User: The target is an antibiotic biosynthesis monooxygenase from Rhodobacterales, or possibly one domain of it: MYARITPYKMKPGSKDAAMKIMDKLKDQIMALPGQHSFLNVLDDKAGSGYVVSTTELSETSPETAEKIKGLWANFASYIEGQPQAHSFEVLADWKR

The binder is an antibody Fv, with its heavy chain (HC) and light chain (LC) each numbered sequentially: VH: EVQLVESGGGLIQPGGSLRLSCAASGLTLSNYDMSWVRQAPGKGLEWVSVLYTAGFTYYAGSVKGRFTISRDNSKNTLYLQMNSLRAEDTAVYYCARDGMFFQFDVWGQGTTVTVSS VL: DIQMTQSPSSLSASVGDRVTITCRASQSVDDYPNWYQQKPGKAPKLLIYASKNLQSGVPSRFSGSGSGTDFTLTISSLQPEDFATYYCQQVGSYGPRTFGPGTKVDIK

The predicted pose of the binder on its target:
Amino acid sequence: MYARITPYKMKPGSKDAAMKIMDKLKDQIMALPGQHSFLNVLDDKAGSGYVVSTTELSETSPETAEKIKGLWANFASYIEGQPQAHSFEVLADWKR
Amino acid sequence: EVQLVESGGGLIQPGGSLRLSCAASGLTLSNYDMSWVRQAPGKGLEWVSVLYTAGFTYYAGSVKGRFTISRDNSKNTLYLQMNSLRAEDTAVYYCARDGMFFQFDVWGQGTTVTVSS
Amino acid sequence: DIQMTQSPSSLSASVGDRVTITCRASQSVDDYPNWYQQKPGKAPKLLIYASKNLQSGVPSRFSGSGSGTDFTLTISSLQPEDFATYYCQQVGSYGPRTFGPGTKVDIK
């Protein structure tokens, strides 16, 4: 199990609009090859957030990388800068 | 100051090979997705290839199997290896920073490749 | 593959005119395109990215709009330095690096 973690900075006042867009994209996000889970967290006061996506695949195909980038493009008006993803191995994933 | 400088263009015969270089200064190439974009004489822009920071590559259908994008992090240089060149590959070749929203926000000045007999 | 068209292919206008360039995708796209300006012998310059975000250093007379398959670049008051060719570029999940054929703007 692997994780792609993307820190991002949200423009002030953008939370509600970004959530509406994210709700529209749910099916596309969860249909990504190997996609296991998706968590998006935001400190709205600071505007700092993280997207944590877990996948069964150790590598992302070129086509999937293009799709992920295209999904981020829907948020261009609501985030600052260019978020950069980092890849990790999942060492533990405990749920109740 | 961010700068991208292409080199390695020239005149080559059909079926030949050529390697283009793009030397970067003011940015670390391994931190950014990078693309090659070309422009045939008197024509519009055509995207050629992207190299993602994670090392994934993607190619336009017109060049897939013939062109290879790569980088050398120690030299901070992007490459485009072009094999089996055709007359339709004649163009100015630009390297460009490939943004999160597919925008090309930093460009080199280009290097010219001419494929003719 | 998504194909992009632009209209007009060329135009002539006077300083101060409002200029509109249209870009059309062959399929409905998820988002507004990126727009570029290119002057003869120069590399393209990014004007607008991901719909309507103005790139740093680009004058506010440039704006982007549209939806679905039809998108526009507007120059609210044409200036002498706006003589150039303008390209749209599709953004989204399908063919995100597909450029239109360009619109040449000549100043009378």

Where does it sit on the target?

Expert: It lies along the target's helical stretch from P62 to S77, which carries charged residues such as E66 and K69, and the loop that follows, including Q82, P83 and Q84. All structures and binding outcomes here are computer predictions, not measurements. Each step is compared with the reference, the best design so far.

User: What would you expect HC D33E to do to binding strength, if anything?

Expert: Probably nothing, so the reference stays. HC D33, in CDR-H1, forms a salt bridge with the target's K69. Glutamate keeps the charge on a longer arm, but the variant's pose is too uncertain to show whether the bridge survives.

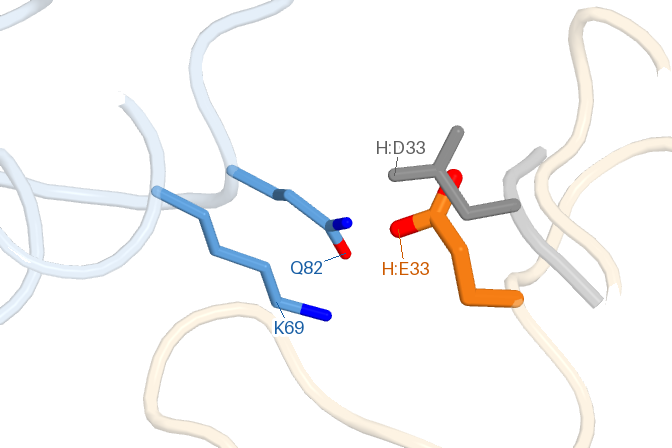
HC D33E near target K69 and Q82, with the old side chain gray, the new one orange and target residues blue. Here and below, any dashes link polar atoms that lie close in one sampled model; the discussion ignores those that don't recur across predictions.

User: Does the HC N31G variant lose affinity?

Expert: No, predicted affinity is about preserved, and the reference is unchanged. HC N31 only grazes the target's Q84, so there may be little to lose, though this variant also lacks a reliable pose.

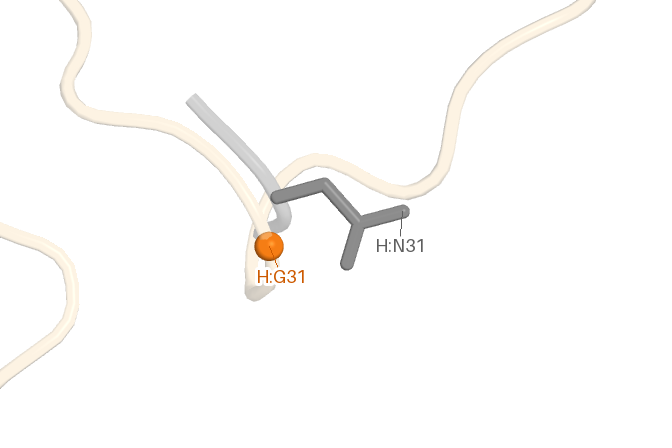
HC N31G, with no target residue close enough to be drawn.

User: Say whether HC D98G with LC G92D hurts or helps binding.

Expert: The pair is predicted to hurt, and is dropped. HC D98, in CDR-H3, has a salt bridge to target K69 that glycine cannot make. LC G92, in CDR-L3, brushes target G70, where aspartate adds bulk and charge. With no dependable pose, either could be responsible.

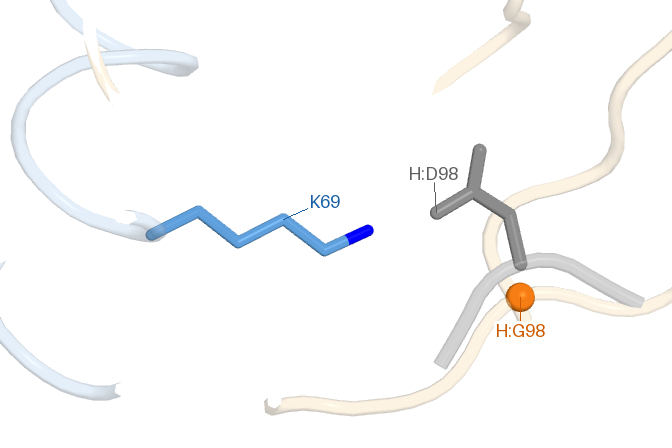
HC D98G by target K69, with the variant laid onto the earlier design's pose.

User: Is HC F102N with LC Y32F an improvement over the reference?

Expert: Yes, a predicted improvement, and it becomes the reference. HC F102 rests against target K69 and G70, whereas asparagine hydrogen-bonds to E66 and K69, a plausible match for that charged patch. LC Y32, in CDR-L1, has no stable contact, but phenylalanine lies against target A73 and N74. HC Q103 also gains a hydrogen bond to target Q82. The two substitutions arrive together, so neither can take the credit alone.

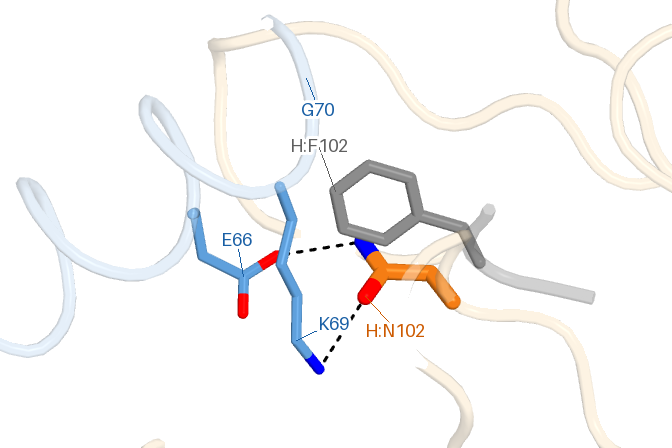
HC F102N with target E66, K69 and G70.

User: Is HC F101D with HC Q103L harmful or helpful to the complex?

Expert: Very harmful in the prediction, so both are discarded. HC F101 covers target W72, A73 and A76, a nonpolar patch where a charge should be costly to bury. Leucine cannot make the side-chain hydrogen bonds available to HC Q103, which bonds to target Q82. No trustworthy pose emerges to separate these effects.

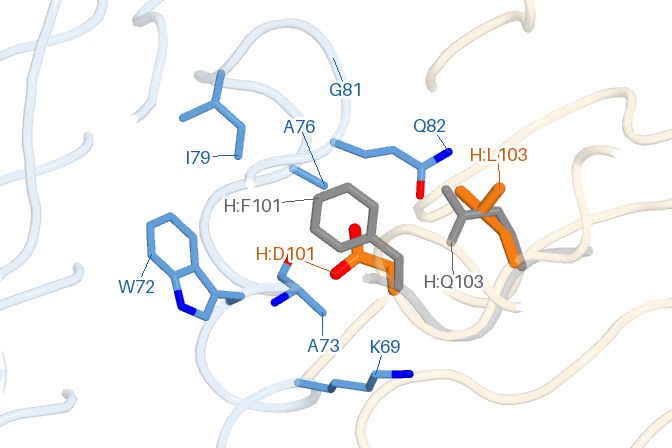
HC F101D and Q103L, laid onto the earlier design's pose, with target K69, W72, A73, A76, I79, G81 and Q82.

User: What do you expect from HC N102Y?

Expert: It probably weakens binding a great deal, so asparagine stays. The pose becomes uncertain, leaving no counterpart to the hydrogen bonds with target E66 and K69. Phenylalanine fits here in the starting design, so a ring is possible, but this spot seems to prefer a small polar group.

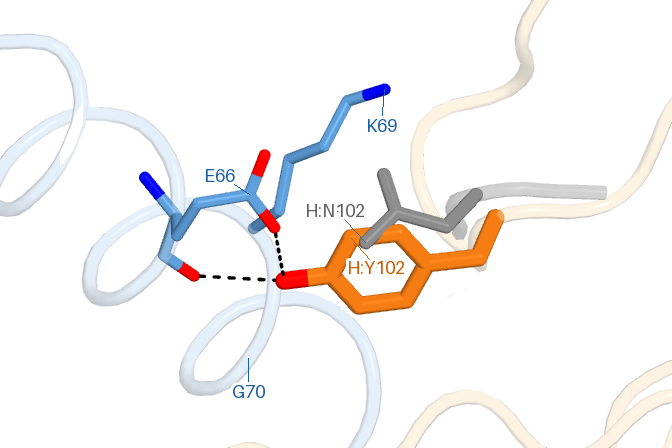
HC N102Y with target E66, K69 and G70.

User: Does HC Y58W cost any affinity?

Expert: No, it gains predicted affinity and becomes the reference. HC Y58, in CDR-H2, lies against target P62 and E66. Tryptophan keeps those contacts and also reaches E63, so its broader ring probably covers the start of the helix better.

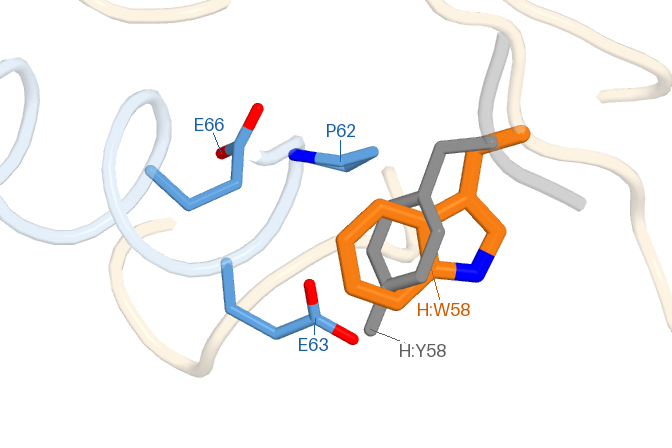
HC Y58W with target P62, E63 and E66.

User: Does HC F101G hurt or help?

Expert: It hurts predicted binding and is not kept. The ring's packing against target W72, A73 and A76 dwindles to faint contact with the alanines. The binder shifts, and HC M100 loses its backbone hydrogen bond to target Q82. New contacts, including HC D33 to target Q82, apparently do not compensate, which suggests the ring is an anchor.

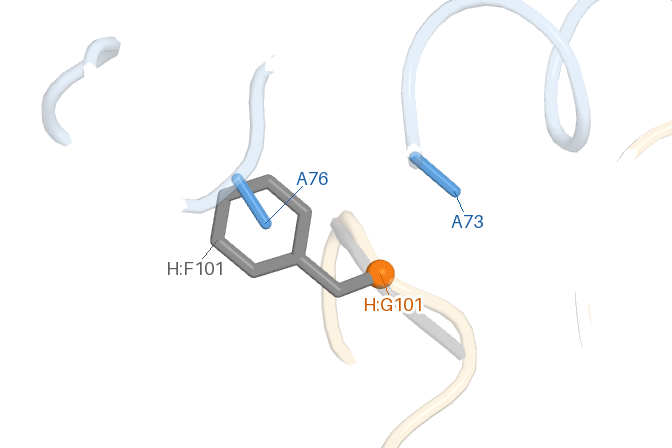
HC F101G by target A73 and A76, with the old binder laid onto the new pose.

User: Is HC N31F with LC K52N an improvement?

Expert: No, the model makes it a step backward, and the reference stands. HC 31 keeps its backbone hydrogen bond to target Q84, with no added packing from the ring. LC 52, in CDR-L2, loses a marginal contact with target S77. LC F32 also comes away from target A73 and N74, which may matter more, though the contacts do not show why it happens.

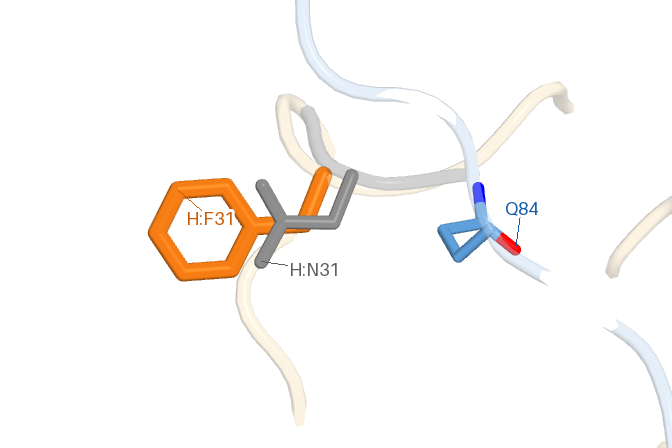
HC N31F with target Q84.

User: Is HC Y32Q with HC Y52H harmful or helpful?

Expert: Harmful by prediction, so both tyrosines stay. HC Y32 leans on target Q84, and glutamine loses that contact. At HC 52, histidine still hydrogen-bonds to target E66 but no longer covers P62 and A65. HC N102 also loses its bond to E66. Reduced aromatic coverage is a likely cause, though the blame cannot be divided.

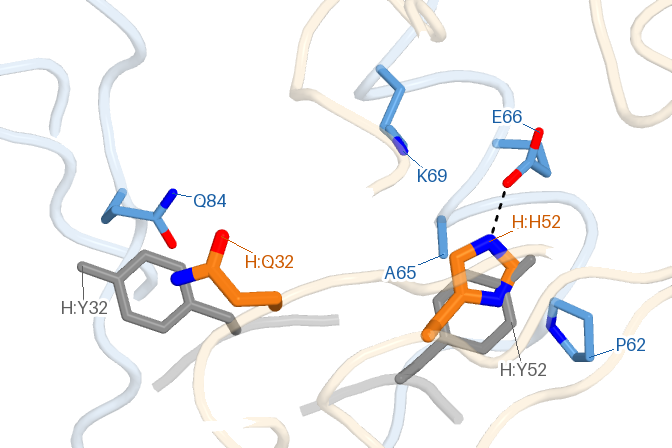
HC Y52H and Y32Q with target P62, A65, E66, K69 and Q84.

User: What should LC F32E do to binding strength?

Expert: Probably weaken it, so phenylalanine remains. Its ring sits against target A73 and N74, while glutamate finds no lasting contact. This uncharged part of the helix seems to suit a nonpolar ring better than a carboxylate.

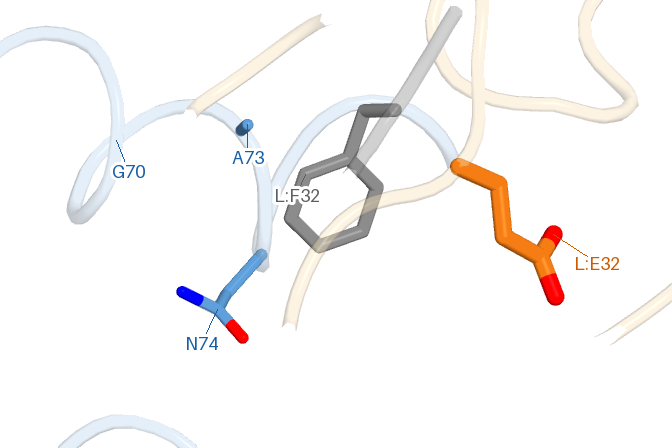
LC F32E with target G70, A73 and N74.

User: Does the variant with HC M100Q and LC F32Y lose affinity?

Expert: Yes, predicted affinity is lost, and neither is kept. Glutamine retains methionine's contacts with target W72, P83 and Q82, but puts a polar amide in greasy surroundings. Tyrosine at LC 32 only skims target A73 and N74, so even an added hydroxyl may disturb that packing. Either change could explain the loss.

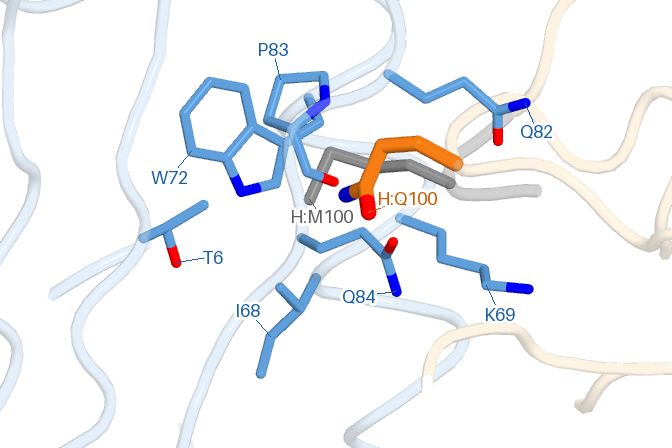
HC M100Q with target T6, I68, K69, W72, Q82, P83 and Q84.

User: Say whether HC F56H with LC N53R hurts or helps.

Expert: It hurts predicted binding badly and is rejected. HC F56 spreads across target E59 through P62. Histidine keeps P62 and trades the rest for hydrogen bonds to E59 and the T60 backbone. LC N53 hydrogen-bonds to target S77, whereas arginine bonds to the backbone of A76, I79 and G81 but brings its positive charge near K11. LC F32 loses its packing too. Repulsion and lost packing may outweigh the new bonds.

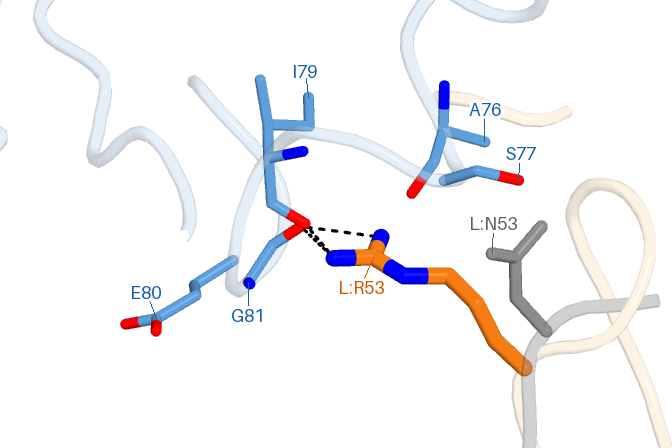
LC N53R with target A76, S77, I79, E80 and G81.

User: Does LC Y94R with LC R97Y improve on the reference?

Expert: No, it is predicted to be on par, and the reference stays. In CDR-L3, position 94 loses its packing against target K67. LC R97 forms a salt bridge with target E66 but also sits near the like charge of K69, and tyrosine scarcely reaches either. Losing an attraction and a repulsion together may roughly cancel.

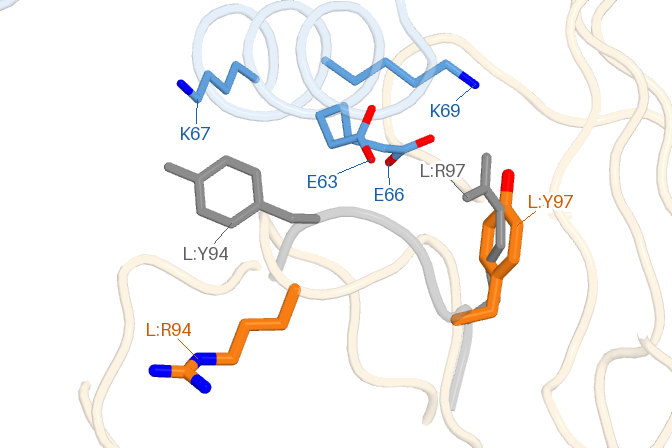
LC R97Y and Y94R with target E63, E66, K67 and K69.

User: Is HC Q103Y harmful or helpful?

Expert: Very helpful in the prediction, and it becomes the reference. Glutamine by now only grazes target Q82. Tyrosine packs against it and hydrogen-bonds to the G81 backbone, while its own backbone bonds to Q82. The backbones of HC D33 and D98 gain bonds to target Q84, and HC T53 bonds to the A85 backbone. This firmer seating on the loop appears to outweigh losses that include the HC D98 salt bridge to K69.

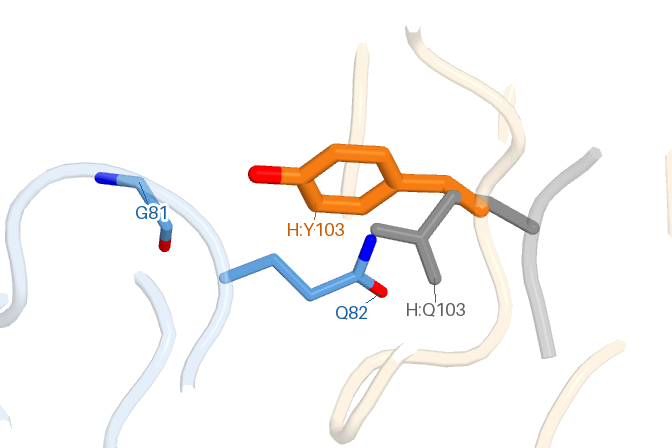
HC Q103Y with target G81 and Q82.

User: What would you expect from HC D33E together with LC Y94G?

Expert: They probably strengthen binding, and both enter the reference. HC E33 keeps aspartate's salt bridge to target K69 and backbone bond to Q84. LC Y94 has no stable contact in this pose, and glycine lightly touches target E66 and K67. HC F56 adds packing on target S61. These small changes do not clearly explain the gain. HC D33E alone looked neutral earlier, but in a different background.

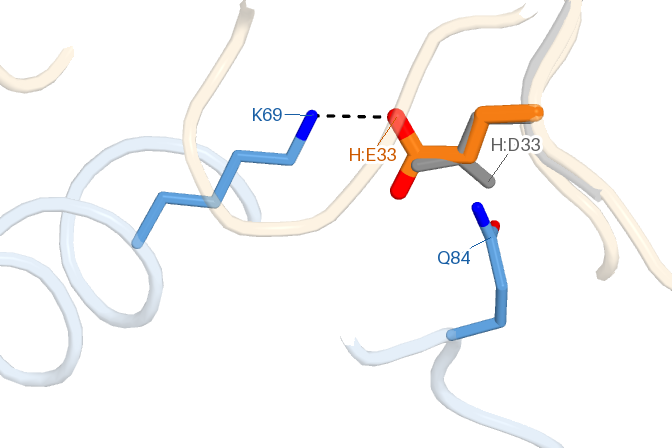
HC D33E with target K69 and Q84.

User: Does the variant with LC G94D and LC R97T lose affinity?

Expert: No, predicted affinity is preserved, so the reference holds. Neither new residue keeps a consistent target contact. Removing LC R97 again takes away both the E66 salt bridge and the repulsion from K69, suggesting little net contribution.

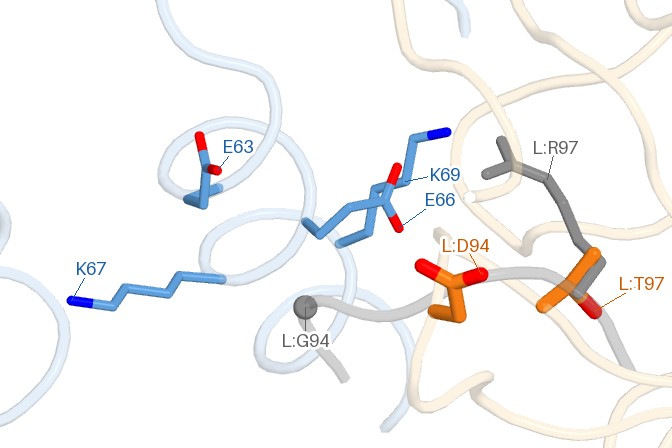
LC R97T and G94D with target E63, E66, K67 and K69.

User: Which design is best overall?

Expert: The one carrying HC D33E, Y58W, F102N and Q103Y with LC Y32F and Y94G. It is predicted to bind far better than the start, with a confidently modelled interface: VH: EVQLVESGGGLIQPGGSLRLSCAASGLTLSNYEMSWVRQAPGKGLEWVSVLYTAGFTWYAGSVKGRFTISRDNSKNTLYLQMNSLRAEDTAVYYCARDGMFNYFDVWGQGTTVTVSS VL: DIQMTQSPSSLSASVGDRVTITCRASQSVDDFPNWYQQKPGKAPKLLIYASKNLQSGVPSRFSGSGSGTDFTLTISSLQPEDFATYYCQQVGSGGPRTFGPGTKVDIK

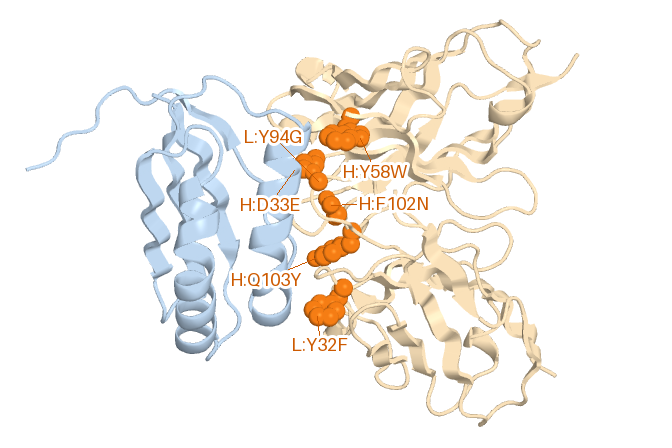
The final complex, with the target pale blue, the binder pale orange and side chains that differ from the start as orange spheres.

User: So what does this target want from a binder?

Expert: The predictions favor an interface centered on CDR-H3. They favor nonpolar HC M100 and F101 against target W72 and its neighbors, a small polar HC N102 bonding to E66 and K69, and HC Y103, an aromatic that can hydrogen-bond, against G81 and Q82. Backbone hydrogen bonds along target Q82 to A85 support this core, and an acid at HC 33 pairs with K69.

Around target P62 they favor broad aromatics at HC 52, 56 and 58. LC 32 does best as phenylalanine, although its packing is not evident in the final pose, while LC 94 and 97 tolerate varied side chains.

They disfavor removing the ring at HC 101, tyrosine at HC 102 and glutamate at LC 32. Less certainly, since these come from paired substitutions, they disfavor polar replacements at HC 100 and 101, histidine at HC 52 or 56, and positive charge near target K11.